Side-chain substitutions in a minibinder against Hcp1

The binding site on Hcp1, a protein from Betaproteobacteria, poses a problem of mixed chemistry. Its strands and loops place nonpolar side chains among charged ones, so a binder must cover greasy surface without stranding a charge away from water or a partner. Here an 85-residue helical minibinder was altered one mutation at a time, and each variant was compared with the working design, the best found up to that point. All structures and binding outcomes described were computed, not measured.

Target sequence: MAIGDIFLKVEGSRSGPIKGEAQDMLHKSEIDVLAWTWGMQGNASATATAASGRAGANQVALKELVVTKLVDRASTGLMSALRTNEPIKQAVLTARKAGGAKAVEYLTITLSNARISALELEGAGGGEQAAIERVSFAFQKITVEYRGQSESGGSSATSQFETDISPK

Starting binder sequence: SLLRVLRRIISTEAFRGANSYQVKLRLARIAFRYLPESYATRFAAAVMGKDGERMLRVLEEAGISDPERRRNLEEDLEELLELIQ

The predicted pose of the binder on its target:
């Protein structure tokens, strides 16, 4: 199967785990994720002098993590966390290759000291109860970990990126 | 073809039956991989409502022009169909 698994674990500071409906043995009660996006935007010009180009590092904009999911039992907890501006101690997104619990978890994105900044629902079809939810997370720190797959399977060396949004 | 494979998936007991969550989850993920976001959202909602006619209509309206993406989408749908038959 070419399509892998994506899970989100959300730990609210007051509410504790905001449980979804995942049945995976390693990610039980986490949130099943359909899609996600994250990115950064620099403001350095390619034609800028070396001095001006280096100054732009402090002006990199960190985008929020946006997660697309089905409406599930986590939805009301996420709504409450947004409405009350509850601190999210940690949110962990895990992407895994197809093959279930034995497959390599090639990407992990960890948000520390996060807040839910937006939640949007979209339904389709009259009378249907189907709804898709997008949840946006602002954060103080993001850690991105990647694990490549070795020639014989299993995980290989881990690479990591981490950054804080806080001023220094 | 894409529509023919999708019709076959919609007709399976795995999709129509009571234990269809995992099939629906996989269909939705496939849509978000290949369709523009607005179409993927509409498709995924139709999947959850088991609205086969709307699923077909949305896929047709999305009109994937890139032959490689269209082929890859069809392959992923075929793999799903083989798994659930």
């Amino acid at each position: 199967m070419a399509i892998g698994d994506i899970f989100l674990k959300v730990e609210g500071s007051r509410s504790g785990p905001i449980k979804g409906e995942a049945q995976d043995m390693l990610h039980k009660s986490e949130i099943d994720v359909l899609a996600w996006t994250w990115g950064m935007q620099g403001n350095a010009s390619a034609t800028a002098t070396a001095a001006s180009g280096r100054a732009g590092a402090n002006q990199v904009a960190l985008k929020e993590l946006v997660v697309t999911k089905l409406v599930d039992r986590a939805s009301t907890g996420l709504m409450s966390a947004l409405r009350t501006n509850e601190p999210i101690k940690q949110a962990v997104l895990t992407a895994r290759k197809a093959g279930g619990a034995k497959a390599v978890e090639y990407l992990t994105i960890t948000l520390s000291n996060a807040r839910i900044s937006a939640l949007e629902l979209e339904g389709a079809g009259g009378g249907e109860q189907a709804a898709i939810e997008r949840v946006s997370f602002a954060f103080q720190k993001i850690t991105v970990e990647y694990r490549g797959q070795s020639e014989s399977g299993g995980s290989s060396a881990t690479s990591q990126f981490e950054t804080d949004i806080s001023p220094k | 073809s894409l529509l023919r494979v999708l019709r076959r998936i919609i007709s399976t007991e795995a999709f129509r039956g009571a234990n269809s969550y995992q099939v629906k989850l996989r269909l939705a993920r496939i849509a978000f991989r290949y369709l523009p976001e607005s179409y993927a959202t509409r498709f995924a909602a139709a999947v959850m409502g088991k609205d086969g006619e709307r699923m077909l209509r949305v896929l047709e309206e999305a009109g994937i022009s890139d032959p490689e993406r269209r082929r890859n989408l069809e392959e992923d749908l075929e793999e799903l169909l083989e798994l659930i038959q």

1. The first trial made F32Q in binder helix 2, where the phenylalanine lay against target L34, A35 and T68. In summary, the prediction was a setback. Glutamine reached only L34, and binder R29 lost several contacts. A flexible, polar side chain probably could not cover the patch as the ring had.

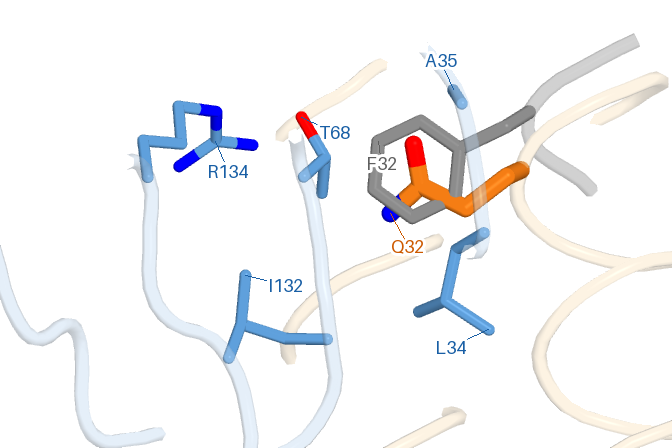
F32Q beside target L34, A35 and T68, with the old side chain gray, the new one orange and target residues blue. Here and below, any dashes link polar atoms that lie close in one sampled model; some don't hold up in repeat predictions, and the text doesn't count them.

2. R54T replaced a helix 4 arginine that only grazed target G125. With threonine swapped in, the binder was predicted to bind much like the working design. The new residue made no lasting target contact, and the arginine had apparently contributed little.

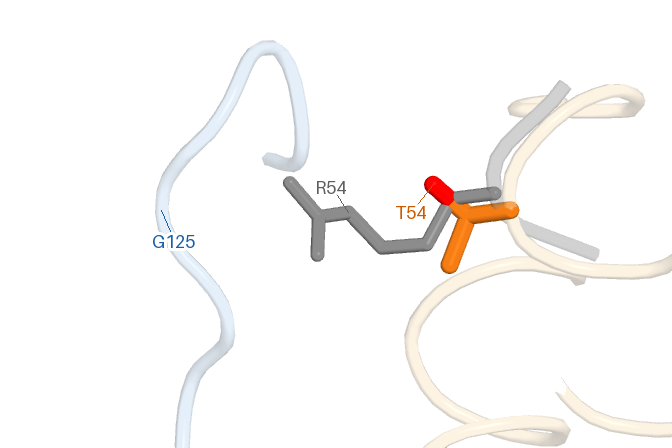
R54T near target G125.

3. R42Y altered a helix 3 residue with no persistent target contact. The computed result read as a probable loss in affinity. Tyrosine also failed to engage the target, so the contacts did not explain the loss.

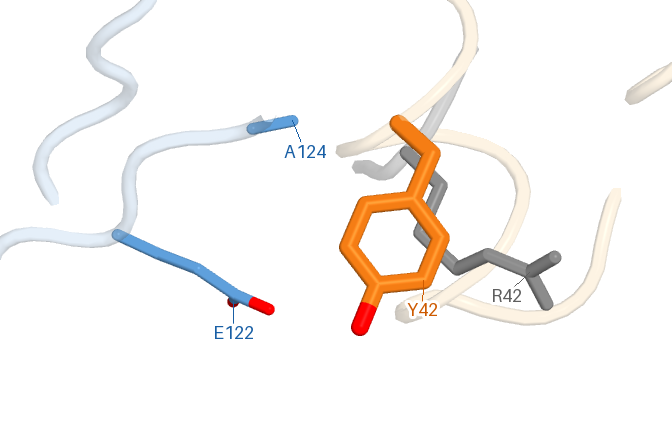
R42Y near target E122 and A124.

4. F32L returned to the ring that covered target L34, A35 and T68. The modelled outcome was a step backward. Leucine, like glutamine, retained only L34. Nonpolar character alone therefore seemed insufficient, and the breadth of the ring was probably what mattered.

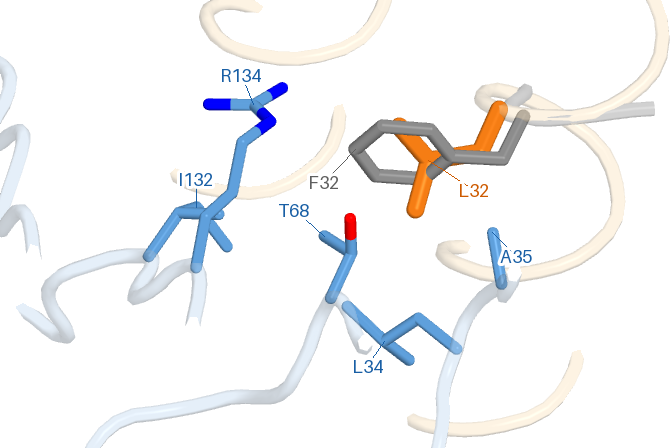
F32L beside target L34, A35 and T68.

5. R54A removed most of the side chain that brushed target G125. The substitution left predicted binding about where it was. Alanine held no contact with the target, and its agreement with threonine suggested a tolerant, peripheral position.

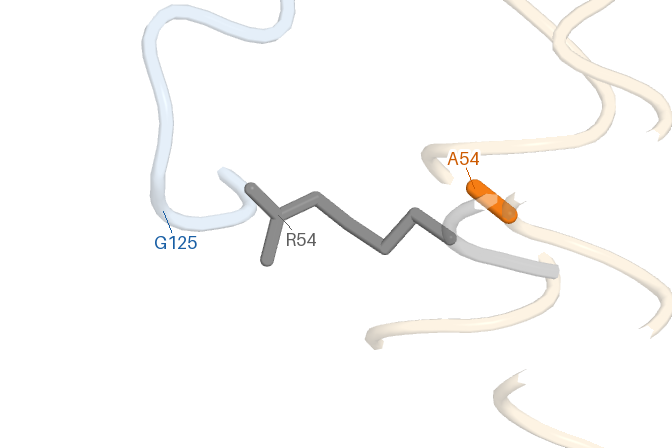
R54A near target G125.

6. T41V changed a helix 3 threonine that rested on target I132 and hydrogen-bonded to target R134. The prediction pointed to a likely gain in affinity, and the variant became the working design. Valine gave up the hydrogen bond but packed against target E122 as well as I132. Nearby, binder R26 formed a salt bridge with target D5, while binder R29 lost its bridge to target D32. Because valine resembles threonine with a methyl in place of the hydroxyl, the gain plausibly came from a better nonpolar match to I132 and the carbon stem of E122.

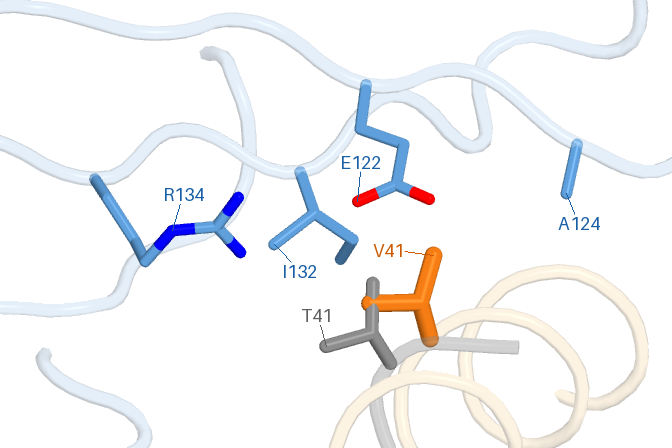
T41V among target E122, A124, I132 and R134.

7. G49V added a side chain to a helix 3 glycine that had no stable target contact. The overall verdict was a large predicted setback. Valine found no partner, and binder R26 and E79 both came away from target I3. A bulky, β-branched residue may have strained this end of the helix, although the contacts did not establish a cause.

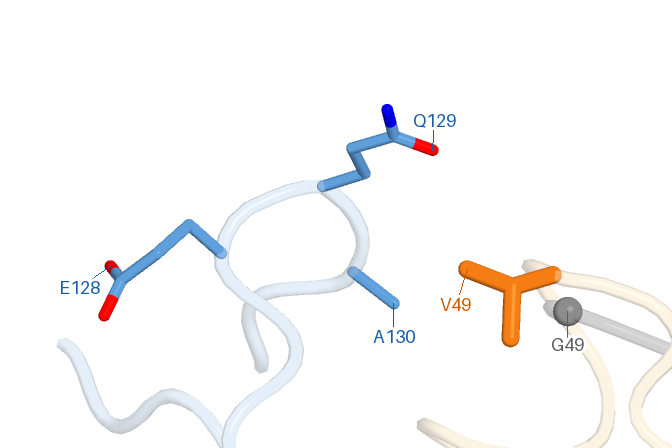
G49V near target E128, Q129 and A130.

8. L25A shortened a helix 2 leucine that packed on target D32. With alanine in place, the binder was predicted to be much weaker. Alanine still touched D32, but binder Y21 lost its hydrogen bond to that residue and binder M48 left target A130. The leucine's bulk probably helped seat the neighbouring side chains.

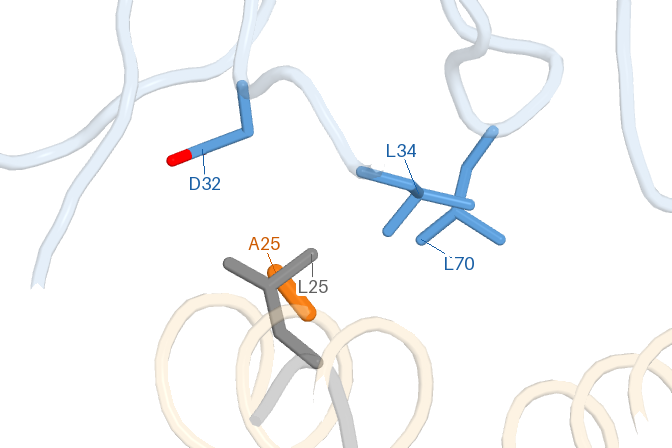
L25A beside target D32, L34 and L70.

9. A44T enlarged a helix 3 alanine that, in the working design, made only glancing contact with target I132. The model indicated a probable gain in affinity, and the mutation was carried forward with T41V. Threonine packed properly against I132, suggesting that it filled a small gap left by alanine.

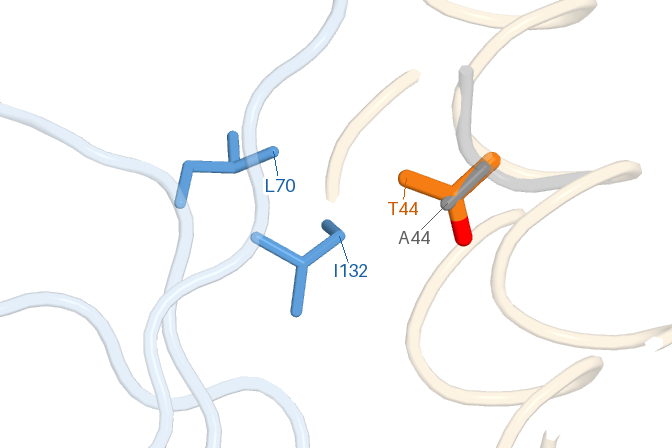
A44T beside target L70 and I132.

10. A28E replaced a helix 2 alanine that sat against target L34. In sum, the change was a severe computed setback. Glutamate scarcely touched target L34 and L70, and binder E79 and L80 lost their packing on target I3. The longer side chain probably fitted poorly, with the added cost of holding a charge beside leucines.

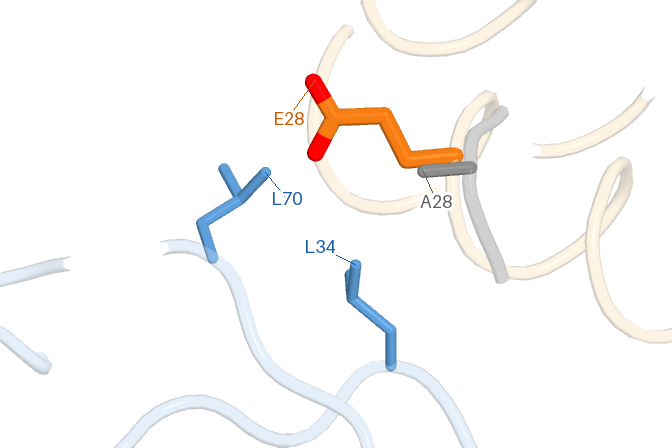
A28E beside target L34 and L70.

11. E37D shortened the helix 3 glutamate that formed a salt bridge with target R134. Swapping in aspartate gave predicted binding on a par with the working design, which kept its glutamate. The salt bridge survived, although the carboxylate now lay near the like charge of target E122. Either acid seemed able to serve R134.

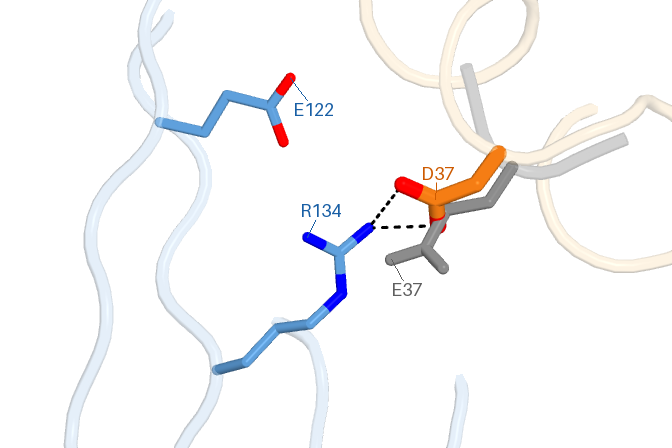
E37D near target E122 and R134.

12. G49S revisited the helix 3 glycine, which still lacked a steady target partner. The prediction suggested no real difference in affinity, and glycine was retained. Serine packed against target E128 without evident benefit. Set beside valine, this implied that the position accepted a small side chain but not a larger, branched one.

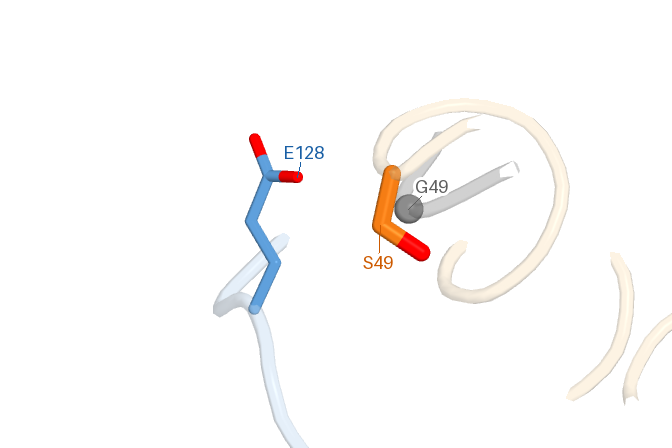
G49S near target E128.

13. V41I extended the valine that packed on target E122 and I132. The computed change was neutral, so valine stayed. Isoleucine touched the same residues, which suggested that valine already supplied the useful nonpolar surface.

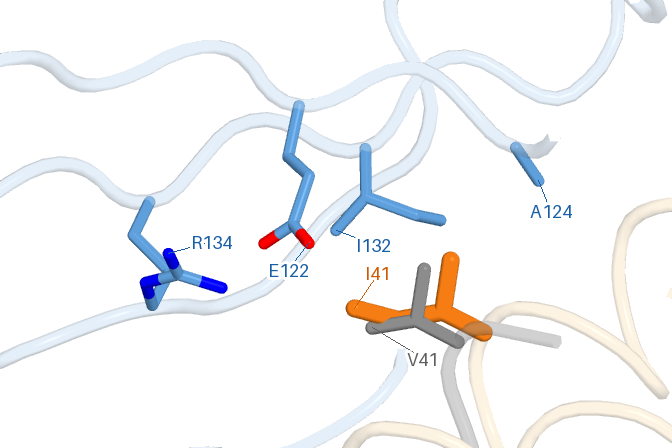
V41I among target E122, A124, I132 and R134.

14. A28Y put an aromatic ring in place of the alanine lying on target L34. The resulting binder was predicted to be far weaker. Tyrosine packed on target L70 as well as L34, while binder V41 shifted from target E122 to A124. Since glutamate had also fared badly, the likely explanation was limited room: an added contact was worth little if it displaced the helices.

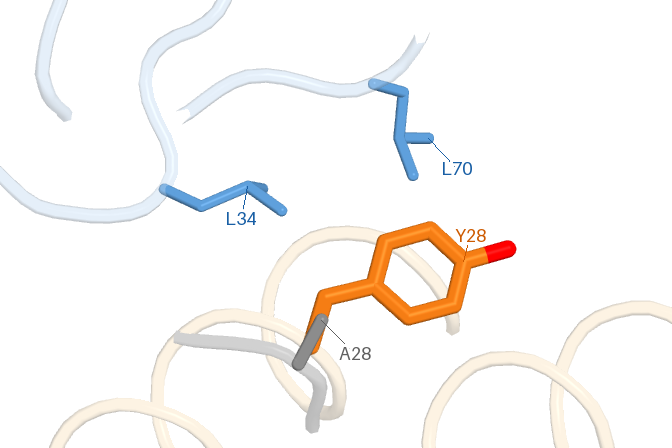
A28Y beside target L34 and L70.

15. R29H replaced a well-connected helix 2 arginine, which formed salt bridges with target D5 and D32, packed on D5 and L34, and hydrogen-bonded to the backbone of V33. The prediction read as a probable and large loss in affinity. Histidine kept the V33 bond and the L34 contact but neither salt bridge, and binder E79 and L80 slipped off target I3. Being shorter and mostly uncharged, it presumably could not satisfy the aspartates.

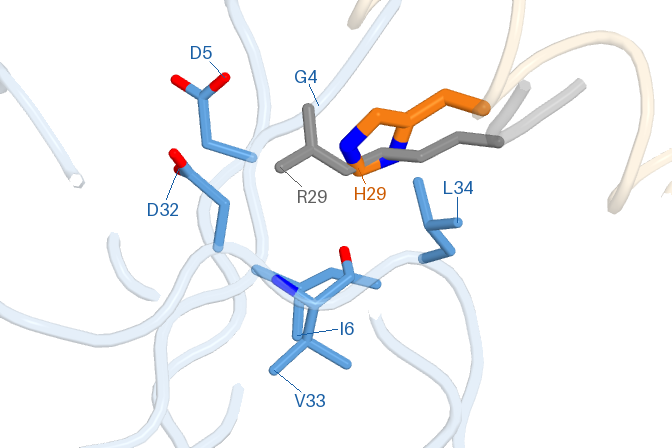
R29H among target D5, D32, V33 and L34.

16. Y21R exchanged a helix 2 tyrosine that hydrogen-bonded to target D32. The predicted outcome was an improvement, and the variant became the working design. Arginine formed a salt bridge with D32 and packed along target E21 and Q23. A long, positive side chain probably suited this acidic surface better than a neutral phenol did.

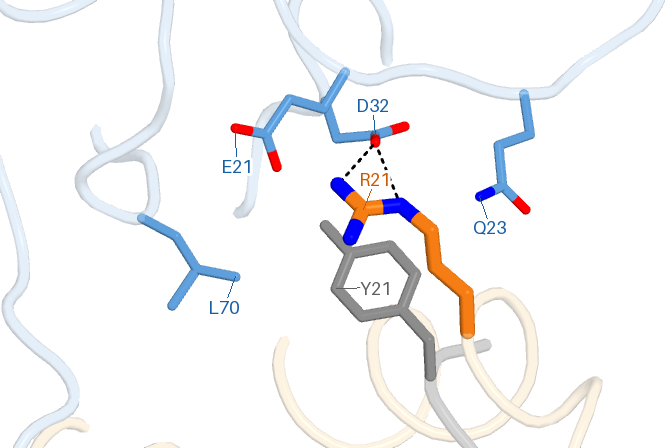
Y21R beside target E21, Q23 and D32.

The best design overall carried T41V+A44T+Y21R. It was predicted to bind far better than the starting design, and its interface was modelled with confidence.

Final binder sequence: SLLRVLRRIISTEAFRGANSRQVKLRLARIAFRYLPESYAVRFTAAVMGKDGERMLRVLEEAGISDPERRRNLEEDLEELLELIQ

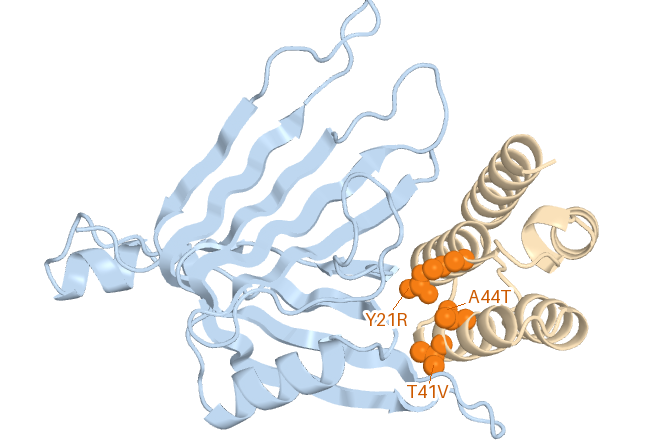
The final complex, with the target pale blue, the binder pale orange and side chains that differ from the start as orange spheres.

The predictions favored a binder that met the target's acidic patch with long, positive side chains. In the final model, binder R21 paired with target D32, while binder R26 and R29 paired with target D5. Around target L34, size appeared decisive: the preferred binder residues were a broad ring at 32, a small alanine at 28 and, alongside them, leucine rather than alanine at 25.

On helix 3, the predictions favored modest, branched side chains over target I132, with valine or isoleucine at binder position 41 and threonine at 44. Either acid at binder position 37 paired with target R134. Binder M48 on target L70 and A130, and helix 5 on target I3, completed the interface but were not tested by mutation. Binder position 54 appeared permissive.

The changes disfavored by the predictions were bulk or charge at binder position 28, smaller side chains at 25 and 32, histidine at 29, valine at 49 and, for reasons the contacts left unclear, tyrosine at 42.